Interviewer: The target is the sulfurtransferase TusA from Alphaproteobacteria: MSVTKTLDLKGLKCPLPVLKTRKALTTLQPGDRLEVLTTDPMAAIDIPHFCNEAGHHLIESSTSDTEGTFLLEKGDR

The starting antibody Fv, its heavy (HC) and light (LC) chains each numbered sequentially, is: VH: QVQLVQSGAEVKKPGASVKVSCKAFGYLSTYDLAHWVRQAPGQGLEWVGWILPIYGYTNYAQKFQGRVTMTRDTSISTAYMELSRLRSDDTAVYYCARELLDEIAMEIWGQGTMVTVSS VL: DIQMTQSPSSVSASVGDRVTIACRASESIDEDLNWYQQRPGKAPQLLIYAADNLHSGVPSRFSGSGSGTDFTLTINSLQPEDFATYYCQQDYSDPITFGGGTKLEIK

Modelled complex:
Amino acid sequence: MSVTKTLDLKGLKCPLPVLKTRKALTTLQPGDRLEVLTTDPMAAIDIPHFCNEAGHHLIESSTSDTEGTFLLEKGDR
Amino acid sequence: QVQLVQSGAEVKKPGASVKVSCKAFGYLSTYDLAHWVRQAPGQGLEWVGWILPIYGYTNYAQKFQGRVTMTRDTSISTAYMELSRLRSDDTAVYYCARELLDEIAMEIWGQGTMVTVSS
Amino acid sequence: DIQMTQSPSSVSASVGDRVTIACRASESIDEDLNWYQQRPGKAPQLLIYAADNLHSGVPSRFSGSGSGTDFTLTINSLQPEDFATYYCQQDYSDPITFGGGTKLEIK
Repeated sequence: MSVTKTLDLKGLKCPLPVLKTRKALTTLQPGDRLEVLTTDPMAAIDIPHFCNEAGHHLIESSTSDTEGTFLLEKGDR
Repeated sequence: QVQLVQSGAEVKKPGASVKVSCKAFGYLSTYDLAHWVRQAPGQGLEWVGWILPIYGYTNYAQKFQGRVTMTRDTSISTAYMELSRLRSDDTAVYYCARELLDEIAMEIWGQGTMVTVSS
Repeated sequence: DIQMTQSPSSVSASVGDRVTIACRASESIDEDLNWYQQRPGKAPQLLIYAADNLHSGVPSRFSGSGSGTDFTLTINSLQPEDFATYYCQQDYSDPITFGGGTKLEIK
């Protein structure tokens, strides 16, 4: 899978991971893929919720007690 | 489209507080950041802080920490900024501005609220 | 905090001129630089976001360029309505900071 951009947001706490993810997606083209790396457990709630609200696609996620990885795809809207 | 309308001008004495409102007309997401930016007469723009309406999280410029409180009421699409212990150098026009969730800049601005602090 | 330095602080120009305004960040901000226009007595209006993206409805005579620390706003074929103050603004990290402004005056 081709990834257009990777955001390393490890160490950042809510709401910063979702805000920086939002910002990165606004400069991408529909279909572009964004990988997001986190350590705040709230990201597992915030990022999927934001994607649903904004019309982006959560392709894959992998989360543990201490880390999260999210693969997102920029939506058309 | 979306329009931001702010509360009217205020004249205050040093030591008082002021609360400025900013009501949105039209559609806004609760993920649209609400910023406050001020401009003293004849001066440039100065960021005061933002509030994220969905969760109520805030971030303030250090010089305003402890004197500013930003709140919102999402049911009436209104953001608020309260500044306490006013001083003469707080005299400025206070703008609200929205950073929309599908944009990365302050796209929509209110008309501004003049706050004058004089003894 | 990231300091934004604009130059010049003012410029006098004629209708039809090409004007370039510079903005320098105290450390790299990637492309996270926005430009605003403010007419006297009015709120700022967004012109350019993310260094070189023209906001919807902004005339094509405006353009932005740069990345890292050095950015420019260019106005080609200046029009009477372009006489205003221009601000750059970084949103790479909080606190959000603005440049000091460039006042563009009619000659």

Designer: The structures are computed, so every binding effect is likewise a prediction, not a measurement.

Interviewer: Would the HC Y27W variant outcompete the starting design, our baseline, for the target?

Designer: Plausibly not; they are predicted to be evenly matched. In CDR-H1, tyrosine only grazes the target's E53, and tryptophan only grazes E53 and R77. The larger ring seems to find little to grip, and the baseline stays.

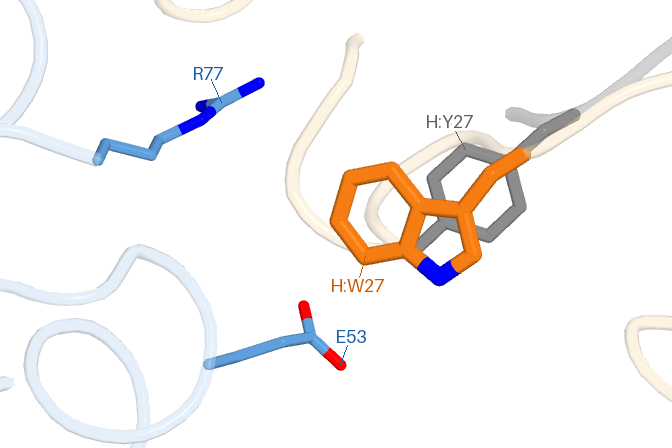
HC Y27W, with the old side chain gray, the new one orange, and target residues E53 and R77 blue. Here and below, any dashes link polar atoms that lie close in one sampled model; the description keeps to bonds found in a majority of the models.

Interviewer: If the baseline acquires HC Y55H, which way does binding move?

Designer: Upward, by a large predicted margin. Both rings at this CDR-H2 position rest against the target's D46 and hydrogen-bond to it, but histidine also contacts C14. Meanwhile HC Y31 gains a hydrogen bond to D46 and HC T30 bonds to target E53, although HC E99 and HC L100 lose backbone bonds to target R22. The smaller ring may let the neighboring loop settle more closely. This becomes the baseline.

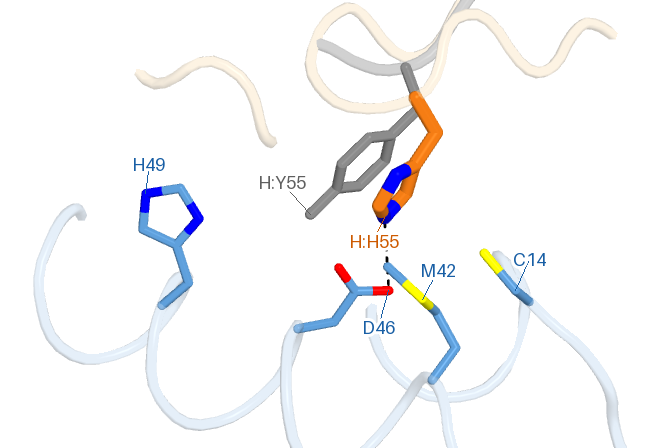
HC Y55H beside target C14, M42, D46 and H49.

Interviewer: What happens to binding if we go with LC D91Q?

Designer: Nothing really; the prediction is roughly unchanged. This CDR-L3 residue loses its salt bridge to target K23 but keeps the backbone hydrogen bond. Its charge looks dispensable, perhaps because LC D32 also pairs with that lysine. We keep aspartate.

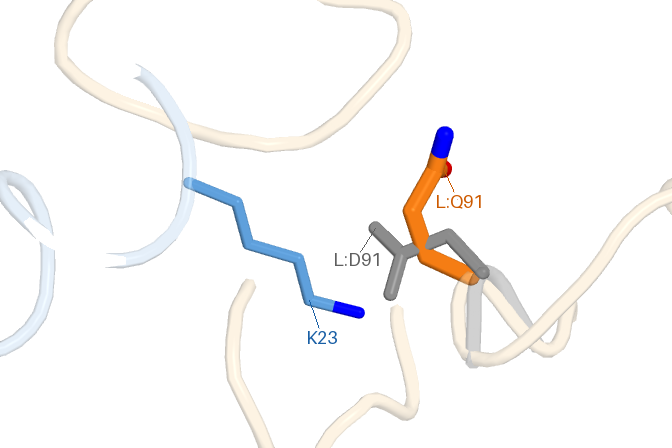
LC D91Q beside target K23.

Interviewer: In which direction does HC T30L push binding?

Designer: Nowhere; modeled binding stays put. Threonine in CDR-H1 hydrogen-bonds to target E53, whereas leucine has no hydroxyl and merely brushes it. Those bonds apparently bring little net benefit. The baseline is unchanged.

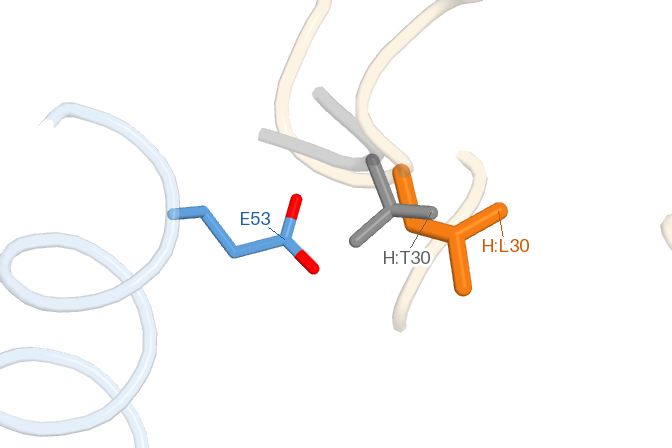
HC T30L beside target E53.

Interviewer: How would you tag HC H55N: better, worse or tie?

Designer: Worse, and predicted to be far worse. Asparagine gives up histidine's packing against target C14 and D46 and its bond to D46, leaving only faint contact with C14 and P15. The hydrogen bonds that HC T30 and HC Y31 gained with histidine vanish too. Polarity alone seems insufficient without the ring's reach and shape, so histidine stays.

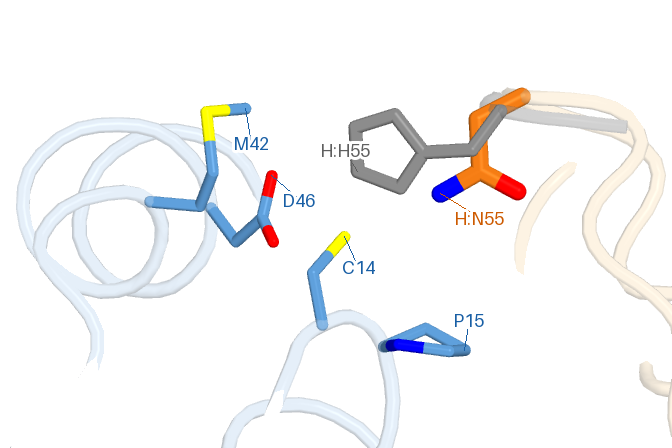
HC H55N with target C14, P15, M42 and D46.

Interviewer: How would LC D91E change the binder's engagement with the target?

Designer: It leaves predicted engagement about the same. Glutamate keeps the negative charge and the backbone bond to target K23, yet the longer side chain does not form the salt bridge. As with glutamine, that bridge appears optional. The swap is not carried forward.

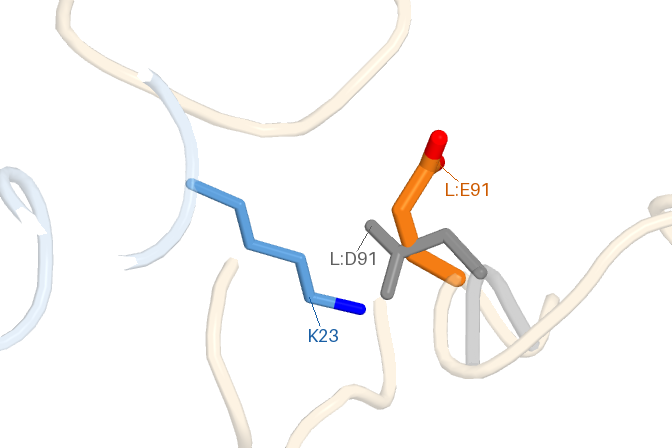
LC D91E beside target K23.

Interviewer: Would HC S29H + HC E99Q outcompete the baseline?

Designer: No, it is expected to lose. At HC 29 in CDR-H1, a hydrogen bond to target E53 gives way to packing. At HC 99 in CDR-H3, neutral glutamine cannot keep the salt bridge to target R22 and hardly meets it. The lost charge pair is a plausible cause, but this round cannot separate the swaps. Neither is kept.

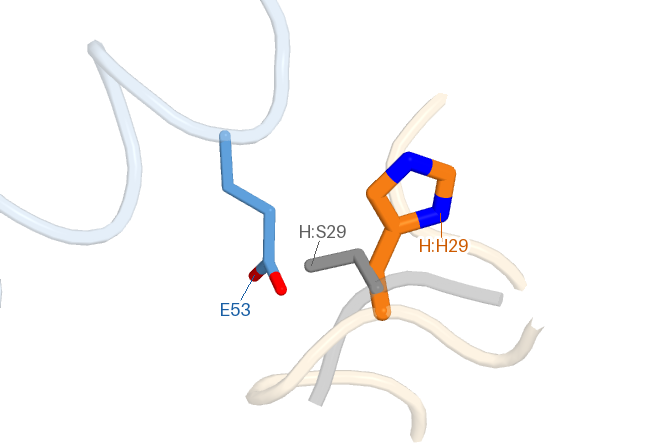
HC S29H beside target E53.

Interviewer: Suppose the baseline acquires HC Y57S. Where does binding move?

Designer: Probably nowhere; the prediction stays flat. This CDR-H2 tyrosine lies against C14 and P15 in a target loop, while serine retains only P15. HC T30 also loses its bonds to target E53. The aromatic ring seems unnecessary, but the tie leaves the baseline as it is.

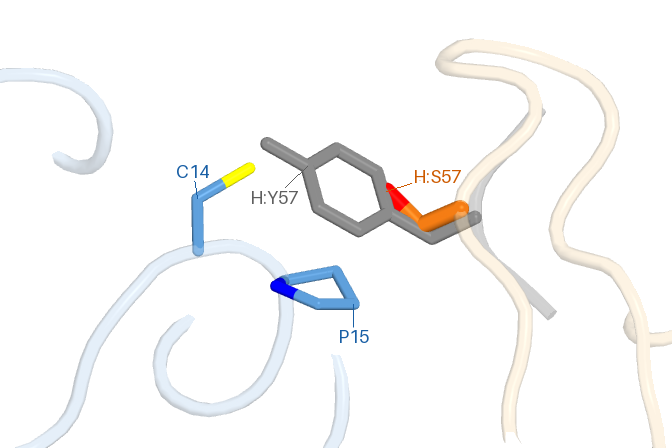
HC Y57S with target C14 and P15.

Interviewer: What happens to binding with HC E99W?

Designer: It is predicted to get much weaker. Tryptophan lies against target R22 and makes a backbone hydrogen bond to it, but the salt bridge is gone. Touching the arginine is apparently no substitute for balancing its charge. We keep glutamate.

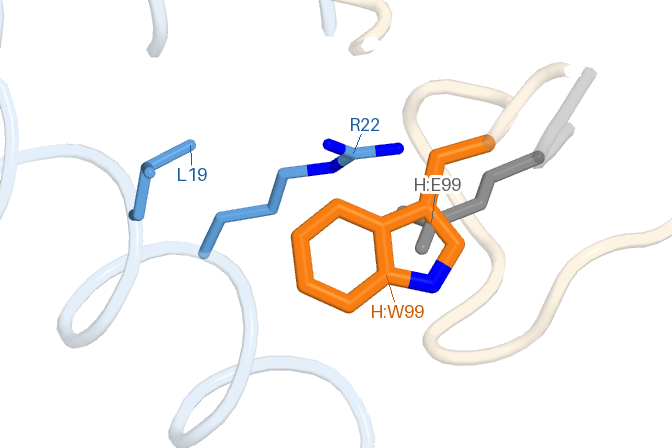
HC E99W with target L19 and R22.

Interviewer: In which direction does HC Y31R push binding?

Designer: Sharply downward in the prediction. This CDR-H1 tyrosine nestles among the target's helical residues V18, D46, H49, F50 and E53, hydrogen-bonds to D46 and H49, and makes a backbone bond to R22. The arginine variant yields no reliable bound arrangement, so its contacts cannot be described. My inference is that the site needs a broad aromatic face, despite the acids nearby. Tyrosine stays.

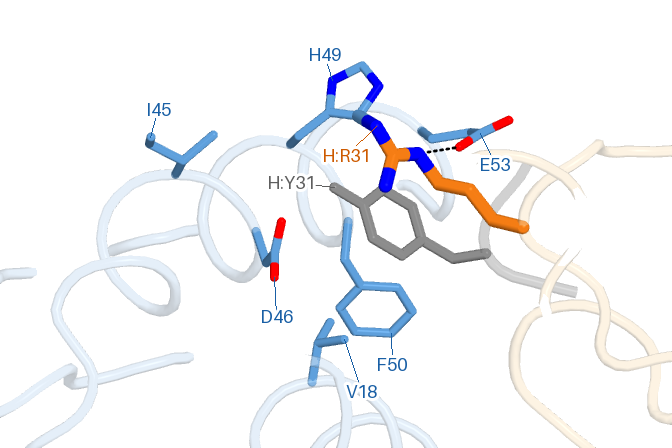
HC Y31R among target V18, I45, D46, H49, F50 and E53.

Interviewer: Better, worse or tie for HC Y57T?

Designer: A predicted tie. Like serine, threonine keeps contact with target P15 and lets go of C14, and HC T30 again loses its bonds to target E53. A small side chain seems sufficient beside the proline. The baseline holds.

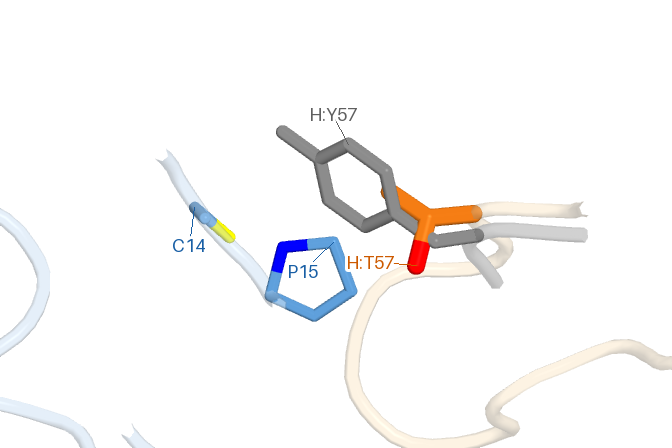
HC Y57T with target C14 and P15.

Interviewer: How would HC E99Y change engagement with the target?

Designer: It greatly weakens modeled engagement. The salt bridge to target R22 becomes a glancing contact, and HC D102 also loses its salt bridge to target R77. As with tryptophan, a bulky neutral ring seems a poor replacement for the acid, and we drop the swap.

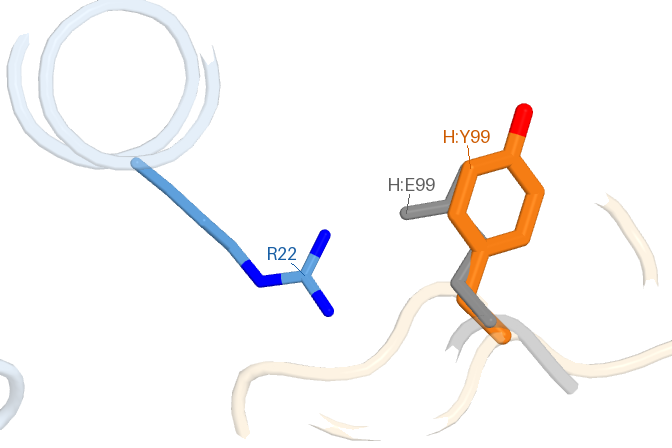
HC E99Y beside target R22.

Interviewer: Would HC H55K outcompete the baseline for the target?

Designer: No, the prediction has it losing. Lysine might look like a partner for target D46, but it only skims D46 and M42, without histidine's packing or hydrogen bond. HC T30 and HC Y31 lose their bonds to target E53 and D46, respectively, though CDR-H3 gains contacts with R22. Fit seems to matter more than positive charge here, so histidine remains.

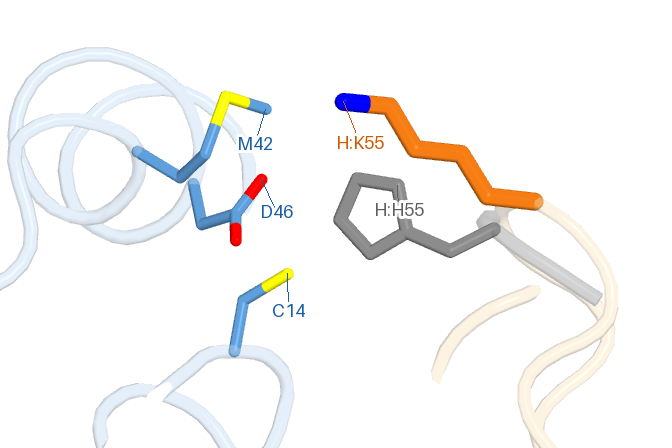
HC H55K with target C14, M42 and D46.

Interviewer: If the baseline takes on HC H55E + HC E99S, which way does binding move?

Designer: Downward, and steeply so in the prediction. The variant cannot be placed on the target with confidence. It removes both the ring against target C14 and D46 and the acid paired with target R22, and the new glutamate might also repel D46. Each swap's share of the loss is unknown, and neither is kept.

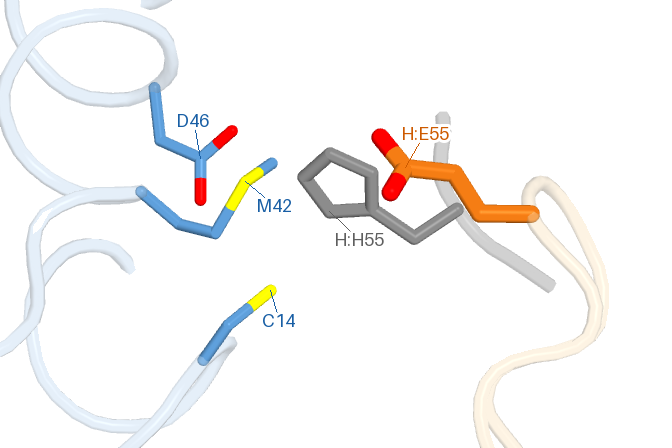
HC H55E with target C14, M42 and D46.

Interviewer: What happens to binding if we go with HC T30G?

Designer: It is predicted to improve. Glycine surrenders threonine's hydrogen bonds to target E53 and scarcely touches it, but HC L101 now packs against E53, and HC E99 against target R22. Leucine loses the same bonds and only ties, so their removal is unlikely to be the explanation. Glycine's small size or backbone freedom may help the loops settle. This is the new baseline.

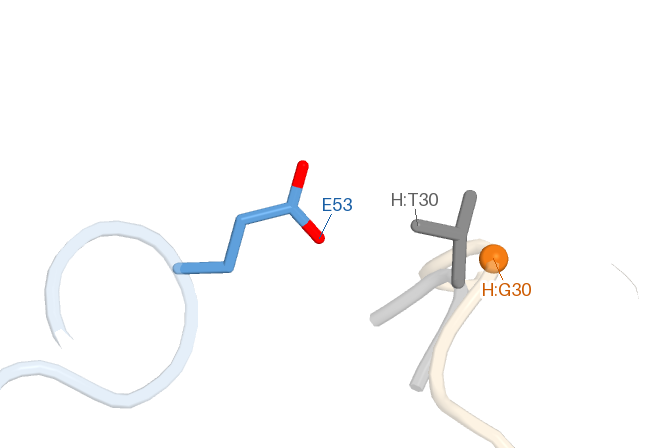
HC T30G beside target E53.

Interviewer: In which direction does HC D32T push binding?

Designer: Upward, according to the prediction. Despite its opposite charge, this CDR-H1 aspartate hardly reaches target R22, whereas threonine sits against it. HC E103 gains a backbone bond to R22, and HC I104 gains packing with target R22 and K23. HC Y31 loses its backbone bond to R22, and HC L101 its contact with target E53. A snugger fit around the arginine may outweigh those losses. The swap joins the baseline.

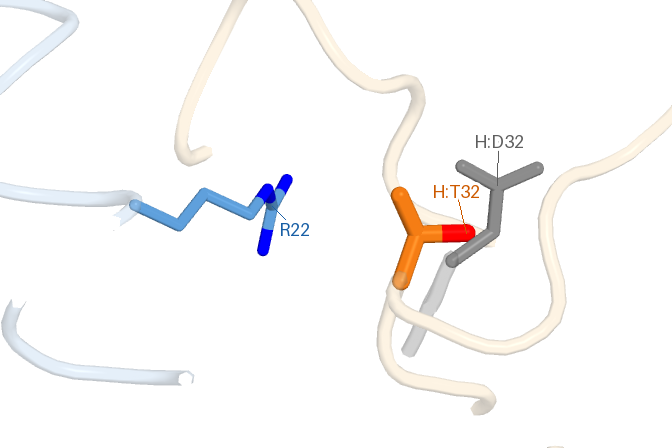
HC D32T beside target R22.

Interviewer: Tag HC Y57S + HC E103I as better, worse or tie.

Designer: Better, as modeled, and both swaps are kept. Serine again retains target P15 and loses C14, while HC 103 in CDR-H3 makes a backbone bond to target R22 with either side chain. These contacts do not explain the gain. Serine's earlier tie hints at a role for isoleucine, but that round has a different baseline, so the credit stays with the pair.

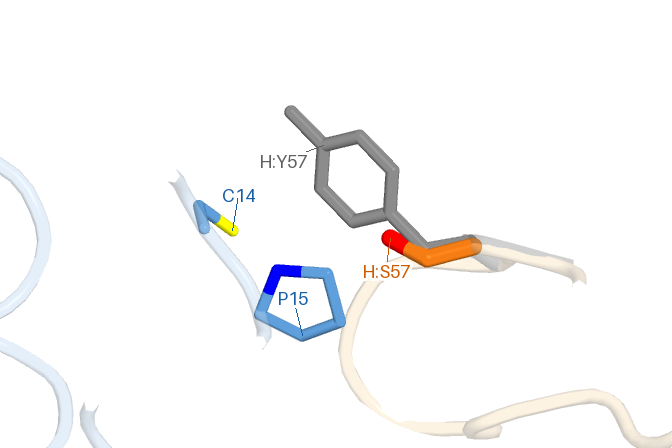
HC Y57S beside target C14 and P15.

Interviewer: Which design comes out best overall?

Designer: The one with HC T30G + HC D32T + HC Y55H + HC Y57S + HC E103I. It is predicted to bind far better than the start, and its interface is modeled with confidence. Its sequence is: VH: QVQLVQSGAEVKKPGASVKVSCKAFGYLSGYTLAHWVRQAPGQGLEWVGWILPIHGSTNYAQKFQGRVTMTRDTSISTAYMELSRLRSDDTAVYYCARELLDIIAMEIWGQGTMVTVSS VL: DIQMTQSPSSVSASVGDRVTIACRASESIDEDLNWYQQRPGKAPQLLIYAADNLHSGVPSRFSGSGSGTDFTLTINSLQPEDFATYYCQQDYSDPITFGGGTKLEIK

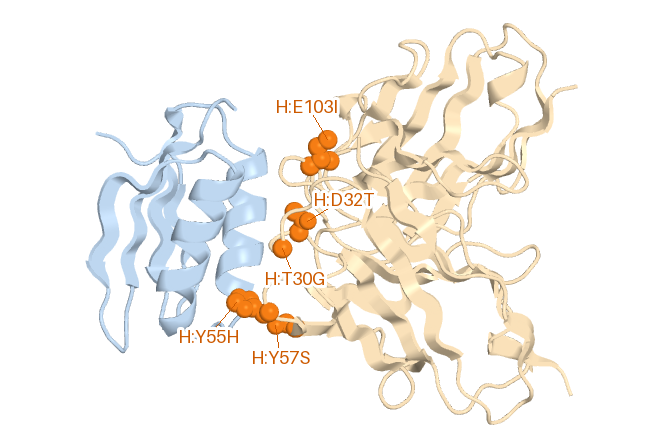
The whole final complex, with the target pale blue, the binder pale orange, and side chains that differ from the start as orange spheres.

Interviewer: So what does this target want from a binder?

Designer: The predictions favor tyrosine at HC 31, set among target V18, D46, H49 and F50, and histidine at HC 55, whose compact ring meets target C14 and M42 while bonding to D46. They also favor surrounding target R22, with glutamate at HC 99 for the salt bridge, threonine at HC 32 for packing, and hydrogen bonds from the CDR-H3 backbone.

Around that core, hydrophobic HC L33, HC W50 and HC L52 cover target L19, HC I104 lies along target R22, K23 and T26, and LC D32 pairs with K23, though no round tests these positions. The predictions prefer glycine at HC 30, and serine at HC 57 together with isoleucine at HC 103, while HC 27 and LC 91 tolerate the swaps tried. They argue against arginine at HC 31, against replacing the histidine at HC 55 with a larger ring or an open polar chain, and against trading the acid at HC 99 for aromatic bulk.